User: The target is a bacterial alpha-L-rhamnosidase N-terminal domain-containing protein, or possibly one domain of it: MGDGPDARPTHRIELTLHRPRYALYWGIRPTLVIGERGQPAQWGVGTWQVAAEENVTVGAYLFNRVWRFGQADVALEPQHAPALAYRAPALPFLRGRIRASAPG

The starting binder is a nanobody: QVQLQESGGGLVQPGGSLRLSCAASGSISLILRMGWYRQAPGKQREQVATINFADRTKYADSVKGRFTISRDNAKNTVYLQMNSLKPEDTAVYYCNALVYTSNGENVESWGQGTQVTVSS

A model of the two together, with the target as the first chain:
Amino acid sequence: MGDGPDARPTHRIELTLHRPRYALYWGIRPTLVIGERGQPAQWGVGTWQVAAEENVTVGAYLFNRVWRFGQADVALEPQHAPALAYRAPALPFLRGRIRASAPG
Amino acid sequence: QVQLQESGGGLVQPGGSLRLSCAASGSISLILRMGWYRQAPGKQREQVATINFADRTKYADSVKGRFTISRDNAKNTVYLQMNSLKPEDTAVYYCNALVYTSNGENVESWGQGTQVTVSS
């Protein structure tokens, strides 16, 4: 047995975290939510491993040390690994958006 | 570091209603998922209802159409409206939360439980 008993299938997704050009906030980095776990992230393009055999929620939000904004998520189906784009809002009380991009 | 405070349990007749509340406090960046589980004597704990940070909900089949989970995001509080209660709903109800803390940790917290009894 070469892989061990807990090797679960994963696949990689590309996620681009877009800061708006005219943001009315400063110094905030996004927090990424994958599979109901938060983790710090950076603006720009990244790749992430996600479980391949189950629905996985991918999302993001922003926190200015007082309140949360820019929330968005999307559910990925088990066989899908699309490129995703998260777009943060310009205003610190609006939601964000996350959408699948063209195949890539 | 994250505390959950439950309220709203009690004794009610079949067909009645109760509303449970659970408030999370502590070092919270985001409540990732929050909800309710229940455990009757001699049975395993089961999920009743959950709601996540983007308002996606899940319900056990046995409570669909009778229970509604909702959230006040500003207060880190969830509510479970339980209508058309049946003796089979009798259990201890536990609040559960998955939290991303302000320190960057992913933690799970449980409430101490509140008794719901449905009985003539």

Where do they meet?

Expert: The binder's CDR1 lies by the target's Val33, Glu36, Tyr61, Phe63 and Arg68, CDR2 by the strands bearing Gly59 and Asp73, and CDR3 along Thr31 and Glu36 to Gln39. Numbering is sequential along each chain, not by an antibody scheme. All structures and binding outcomes here are computed predictions, not measurements.

User: We compare each round with the baseline, the best design so far. Mutated residues are the binder's, and their partners the target's. First is Tyr100→Gly in CDR3, where the ring rests on Thr31, Gly38 and Gln39. What happens?

Expert: Computed binding goes down sharply, and no reliable pose emerges. Target Gly38 has no side chain, so a flat ring probably suits this surface, which glycine leaves uncovered.

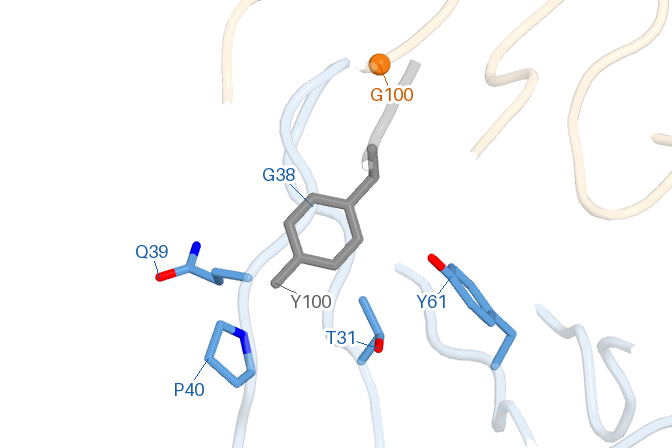
Tyr100→Gly near target Thr31, Gly38 and Gln39, with the old side chain gray, the new orange and target residues blue. The close-ups each come from a single predicted structure, whose polar contacts are dashed; the text counts only contacts that most of the models share.

User: And Leu32→Asp with Arg33→His in CDR1? The leucine touches Val33 and Arg37, and the arginine forms a salt bridge with Glu36.

Expert: The pair is predicted to be strongly deleterious, leaving the placement uncertain. Aspartate may suit the greasy target valine poorly, and mostly neutral histidine may lose the salt bridge; either could be responsible.

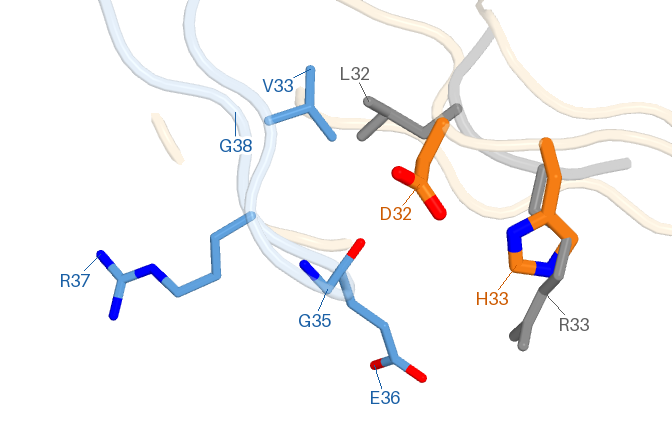
Leu32→Asp and Arg33→His beside target Val33, Glu36 and Arg37.

User: What about Leu32→Trp, at that Val33 and Arg37 contact, with Tyr100→Phe, over Thr31, Gly38 and Gln39?

Expert: Predicted affinity decreases, with no dependable pose. Tryptophan might be too bulky, or the tyrosine hydroxyl might matter.

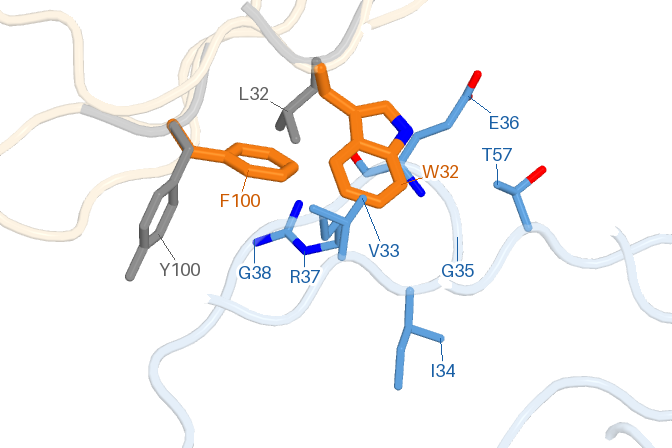
Leu32→Trp and Tyr100→Phe laid onto the earlier pose, with target Val33, Arg37 and Gly38.

User: In CDR2, Phe53 contacts Val33, Gly59, Gln71 and Asp73, while Arg56 forms a salt bridge with Asp73. How do Phe53→Lys and Arg56→Ile fare?

Expert: The modelled interface deteriorates badly, and the binder finds no clear position. Losing the ring, the positive charge at 56, or both could explain it.

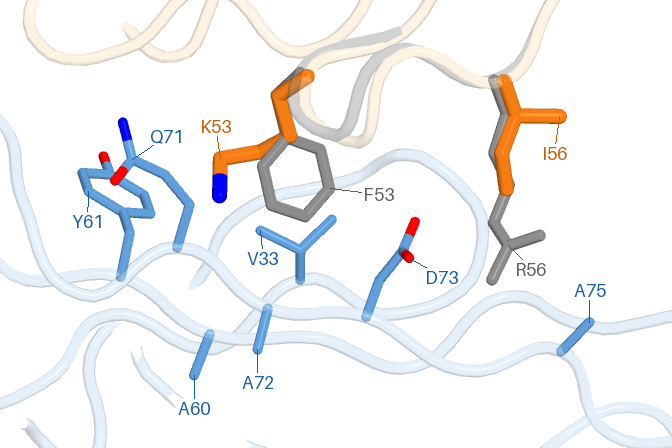
Phe53→Lys and Arg56→Ile laid onto the earlier pose, near target Val33, Gln71 and Asp73.

User: Asn106 in CDR3 lies against Arg37 and Gly38, hydrogen-bonding to the Gly38 backbone. What does Asn106→Asp do?

Expert: It is predicted to weaken binding greatly, with no trustworthy pose. Aspartate keeps the shape but lacks the amide's hydrogen-bond donor, and its charge may sit poorly against the backbone despite nearby Arg37.

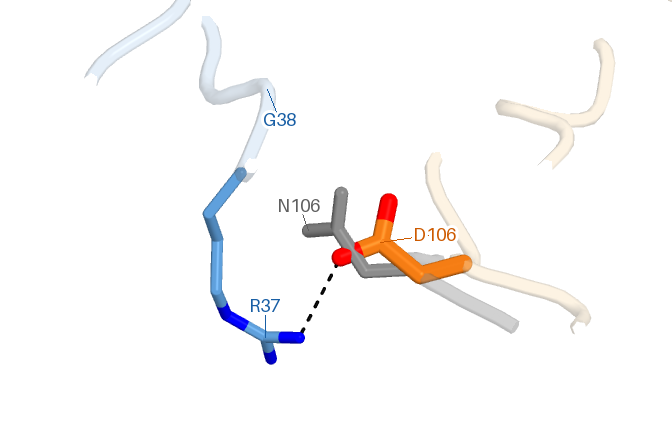
Asn106→Asp beside target Arg37 and Gly38.

User: And Tyr100→Asp, replacing the ring on Thr31, Gly38 and Gln39?

Expert: Predicted affinity decreases steeply, and the pose is unresolved. A short, charged group probably cannot cover this uncharged patch.

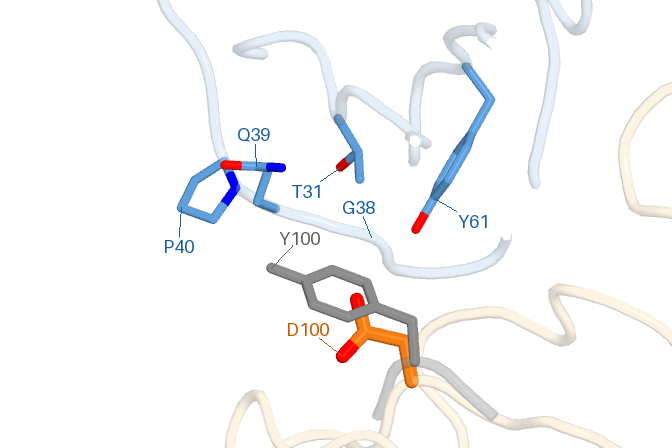
Tyr100→Asp near target Thr31, Gly38 and Gln39.

User: How about Asn106→Ser, where the asparagine meets Arg37 and Gly38?

Expert: Computed binding goes far down, without a credible pose. Serine can hydrogen-bond, but may be too small to fill the same space.

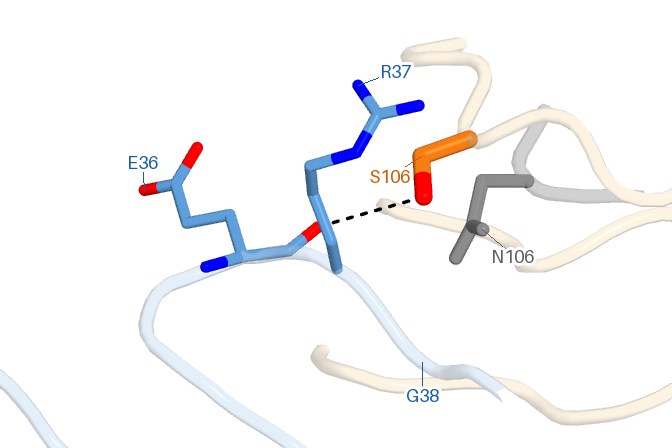
Asn106→Ser by target Arg37 and Gly38.

User: Next come Ser29→Arg and Ser102→Phe. Ser29, in CDR1, hydrogen-bonds to Tyr61, touches Phe63 and makes a backbone hydrogen bond with Arg68. Ser102, in CDR3, has no lasting contact.

Expert: The modelled interface improves, and both mutations enter the baseline. Arg29 keeps only the backbone bond, while Phe102 settles against target Phe63. That aromatic pairing is a plausible reason, though neither mutation is tested alone.

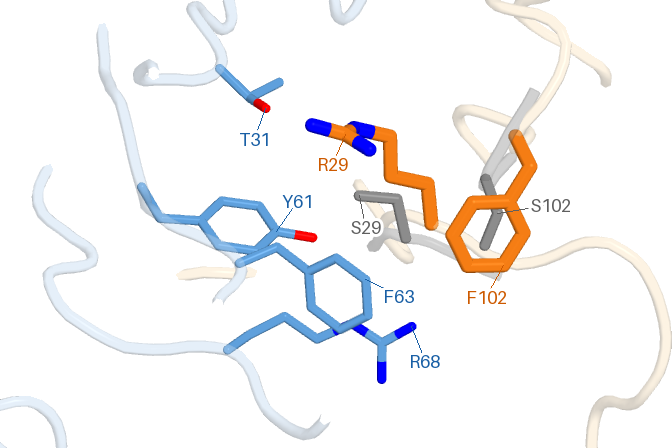
Ser29→Arg and Ser102→Phe near target Tyr61, Phe63 and Arg68.

User: Ala54 in CDR2 now touches Ala72 and Asp73, with a backbone hydrogen bond to Arg95. What of Ala54→Val?

Expert: It is predicted to be neutral, so alanine stays. Valine keeps those contacts and adds Gln71, suggesting room for a little bulk but no reward.

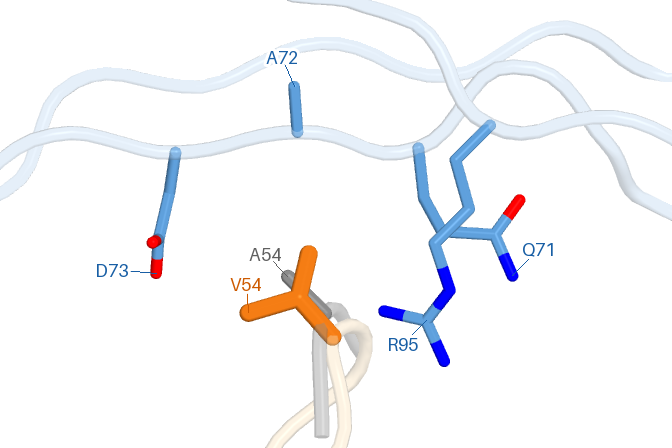
Ala54→Val with target Gln71, Ala72, Asp73 and Arg95.

User: And Tyr100→Phe alone, at Thr31, Gly38 and Gln39?

Expert: Computed binding goes down. Phenylalanine touches the same residues, while the binder's Asn52 and Phe53 lose contact with target Asp73. The hydroxyl seems to matter, but the contacts do not show why.

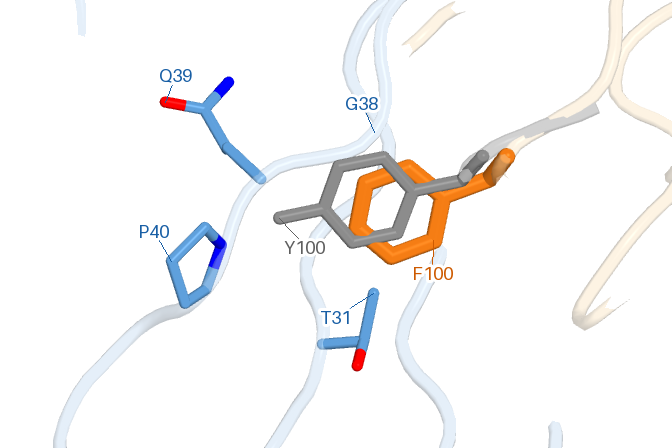
Tyr100→Phe over target Thr31, Gly38 and Gln39.

User: Phe53 now spans Val33, Gly59, Tyr61 and Gln71 to Asp73. How does Phe53→Leu compare?

Expert: Predicted affinity decreases. Leucine reaches only Tyr61, and the binder's Asn52 and Ala54 slip off Asp73. A broad ring probably bridges these strands better than a branched chain.

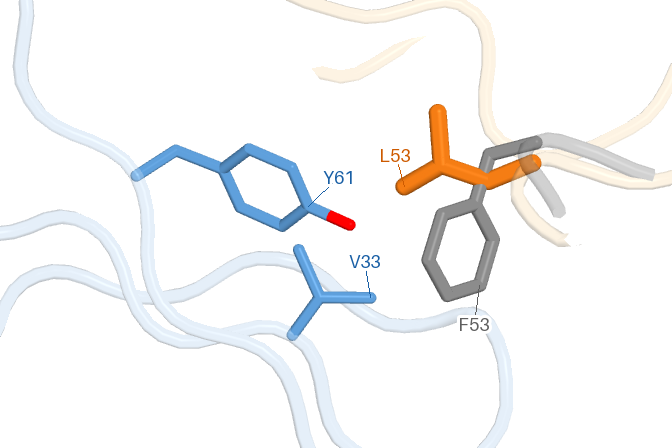
Phe53→Leu with target Val33 and Tyr61, the old binder laid onto the new pose.

User: What about Phe53→Tyr on that same patch, plus Ala54→Ile, by Ala72, Asp73 and Arg95?

Expert: Together they are predicted to be deleterious. Tyr53 retains just Val33 and Tyr61, Ile54 just Asp73, and binder Asp55 loses a salt bridge to target Arg95. Added bulk at either position may displace CDR2.

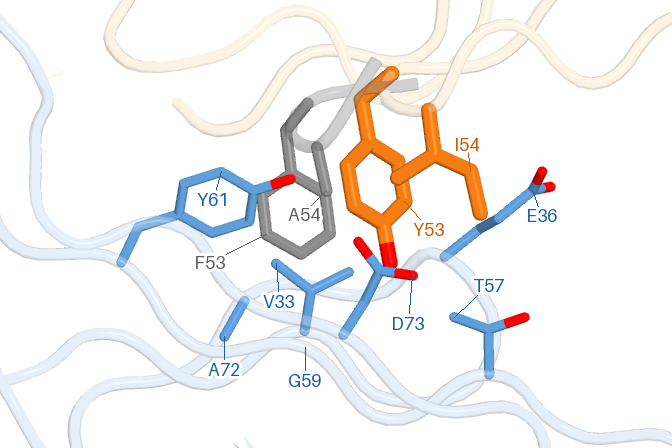
Phe53→Tyr and Ala54→Ile near target Val33, Tyr61 and Asp73.

User: Arg29 makes only its backbone bond with Arg68. What does Arg29→Glu do?

Expert: It is predicted to strengthen binding greatly, and Glu29 joins Phe102 in the baseline. Glutamate keeps that bond, hydrogen-bonds to Thr31 and Tyr61, and lies against Tyr61 and Phe63. Binder Asn52 also switches from target Asp73 to Thr57. A hydrogen-bond acceptor probably suits this spot better than a long cation near Arg68.

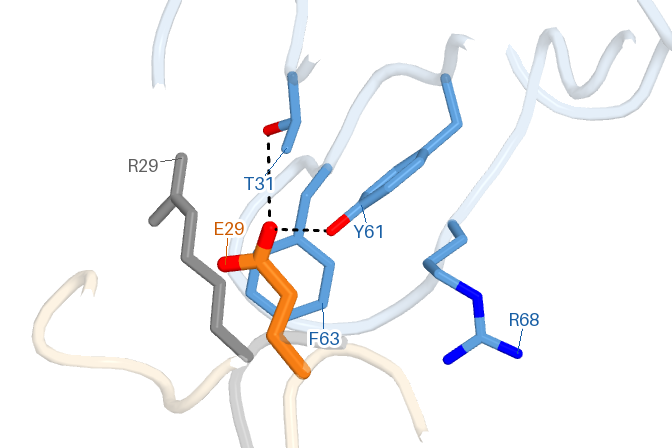
Arg29→Glu among target Thr31, Tyr61, Phe63 and Arg68.

User: And Ala54→Ile with Asn106→Ser? The alanine now touches Asp73, and the asparagine still meets Arg37 and Gly38.

Expert: The modelled interface deteriorates severely. Ile54 contacts Gln71, Ala72 and Arg95, while Ser106 keeps Arg37 and the backbone hydrogen bond but no longer nestles against Gly38. Serine's earlier result makes it a suspect, though isoleucine may contribute.

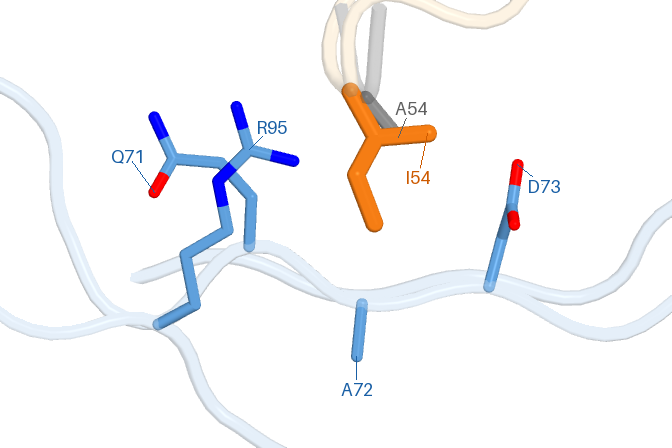
Ala54→Ile with target Gln71, Ala72, Asp73 and Arg95, the old binder laid onto the new pose.

User: What if Arg33→Val replaces the salt-bridge partner of Glu36?

Expert: Computed binding goes down. The new valine still touches Glu36 but cannot pair with its charge, which is probably part of the cost.

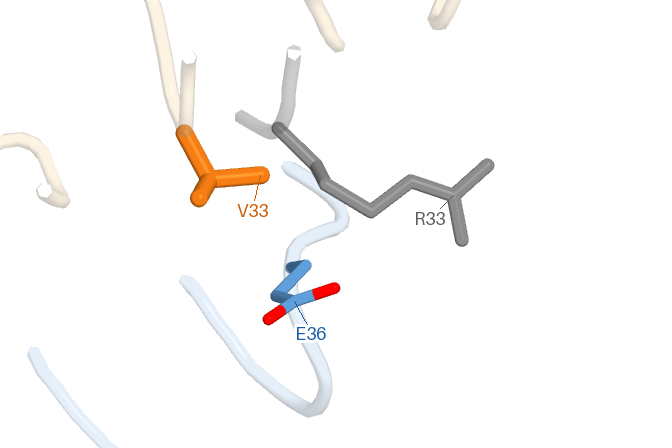
Arg33→Val beside target Glu36.

User: How does Glu29→Gln fare, given the glutamate's hydrogen bonds to Thr31 and Tyr61?

Expert: Predicted affinity is essentially unchanged, and glutamate stays. Glutamine loses the Thr31 bond but holds on to Tyr61, Phe63 and Arg68, so length and polarity seem to count for more than charge.

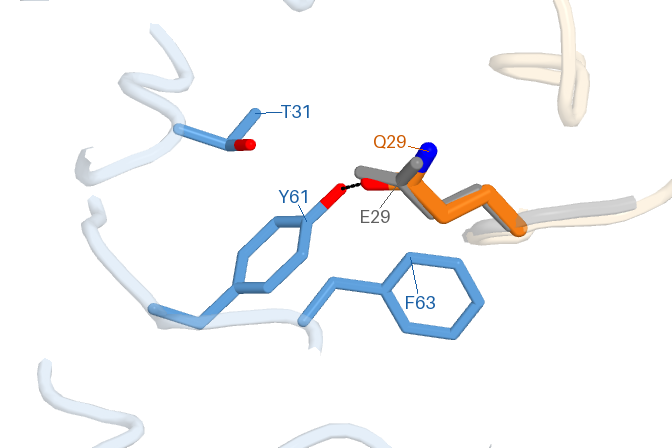
Glu29→Gln near target Thr31, Tyr61 and Phe63.

User: And Leu98→Thr with Asn106→Met in CDR3? The leucine rests on Glu36, the asparagine on Arg37 and Gly38.

Expert: This pair is predicted to weaken binding substantially, and no convincing pose forms. Threonine offers less nonpolar surface and methionine lacks the amide, but their effects cannot be separated.

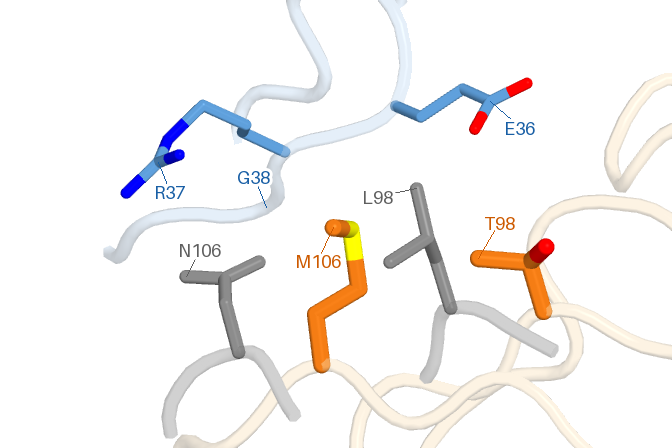
Leu98→Thr and Asn106→Met along target Glu36, Arg37 and Gly38.

User: What about Arg33→Lys, at the salt bridge with Glu36?

Expert: Predicted affinity decreases, although lysine keeps the salt bridge. As with valine, binder Asn52 and Phe53 shift from target Thr57 toward Asp73. Arginine's broad, flat tip may matter beyond its charge, though the contacts leave this unsettled.

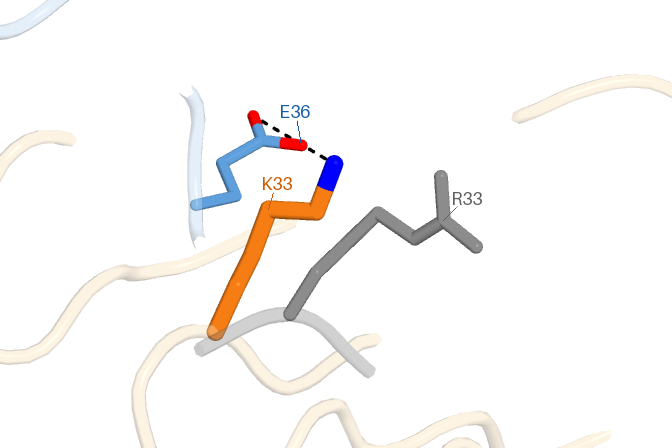
Arg33→Lys beside target Glu36.

User: Which design comes out best?

Expert: The one carrying Ser29→Glu and Ser102→Phe, with a confidently modelled interface and far stronger predicted binding than the start: QVQLQESGGGLVQPGGSLRLSCAASGSIELILRMGWYRQAPGKQREQVATINFADRTKYADSVKGRFTISRDNAKNTVYLQMNSLKPEDTAVYYCNALVYTFNGENVESWGQGTQVTVSS

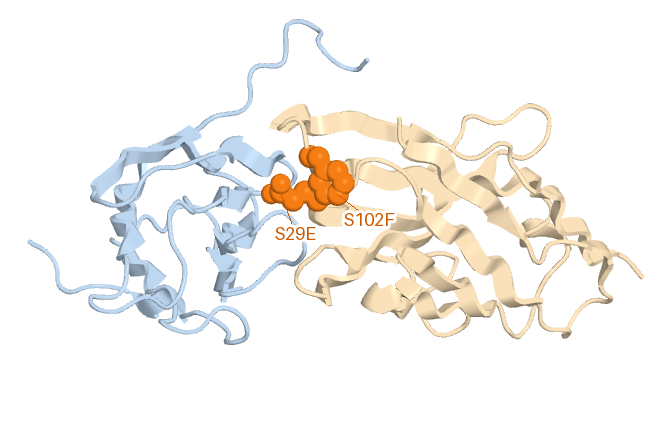
The final complex, target pale blue and binder pale orange, with side chains that differ from the start as orange spheres.

User: So what does this target want from a binder?

Expert: In CDR1, the predictions favor glutamate or glutamine at 29, hydrogen-bonding to target Tyr61, and arginine at 33, paired with Glu36. In CDR2, they favor phenylalanine at 53, over Val33 and Gly59, and alanine or valine at 54. In CDR3, they favor tyrosine at 100 and asparagine at 106, both against Gly38. Phe102 on target Phe63 looks useful, though it is never isolated, and the binder's Leu32, Arg56 and Leu98 are replaced only in pairs that fare worse.

They argue against small or acidic residues at 100 and 106, and against arginine at 29. Even conservative swaps, such as Tyr100→Phe, Arg33→Lys and Phe53→Leu, lower predicted affinity.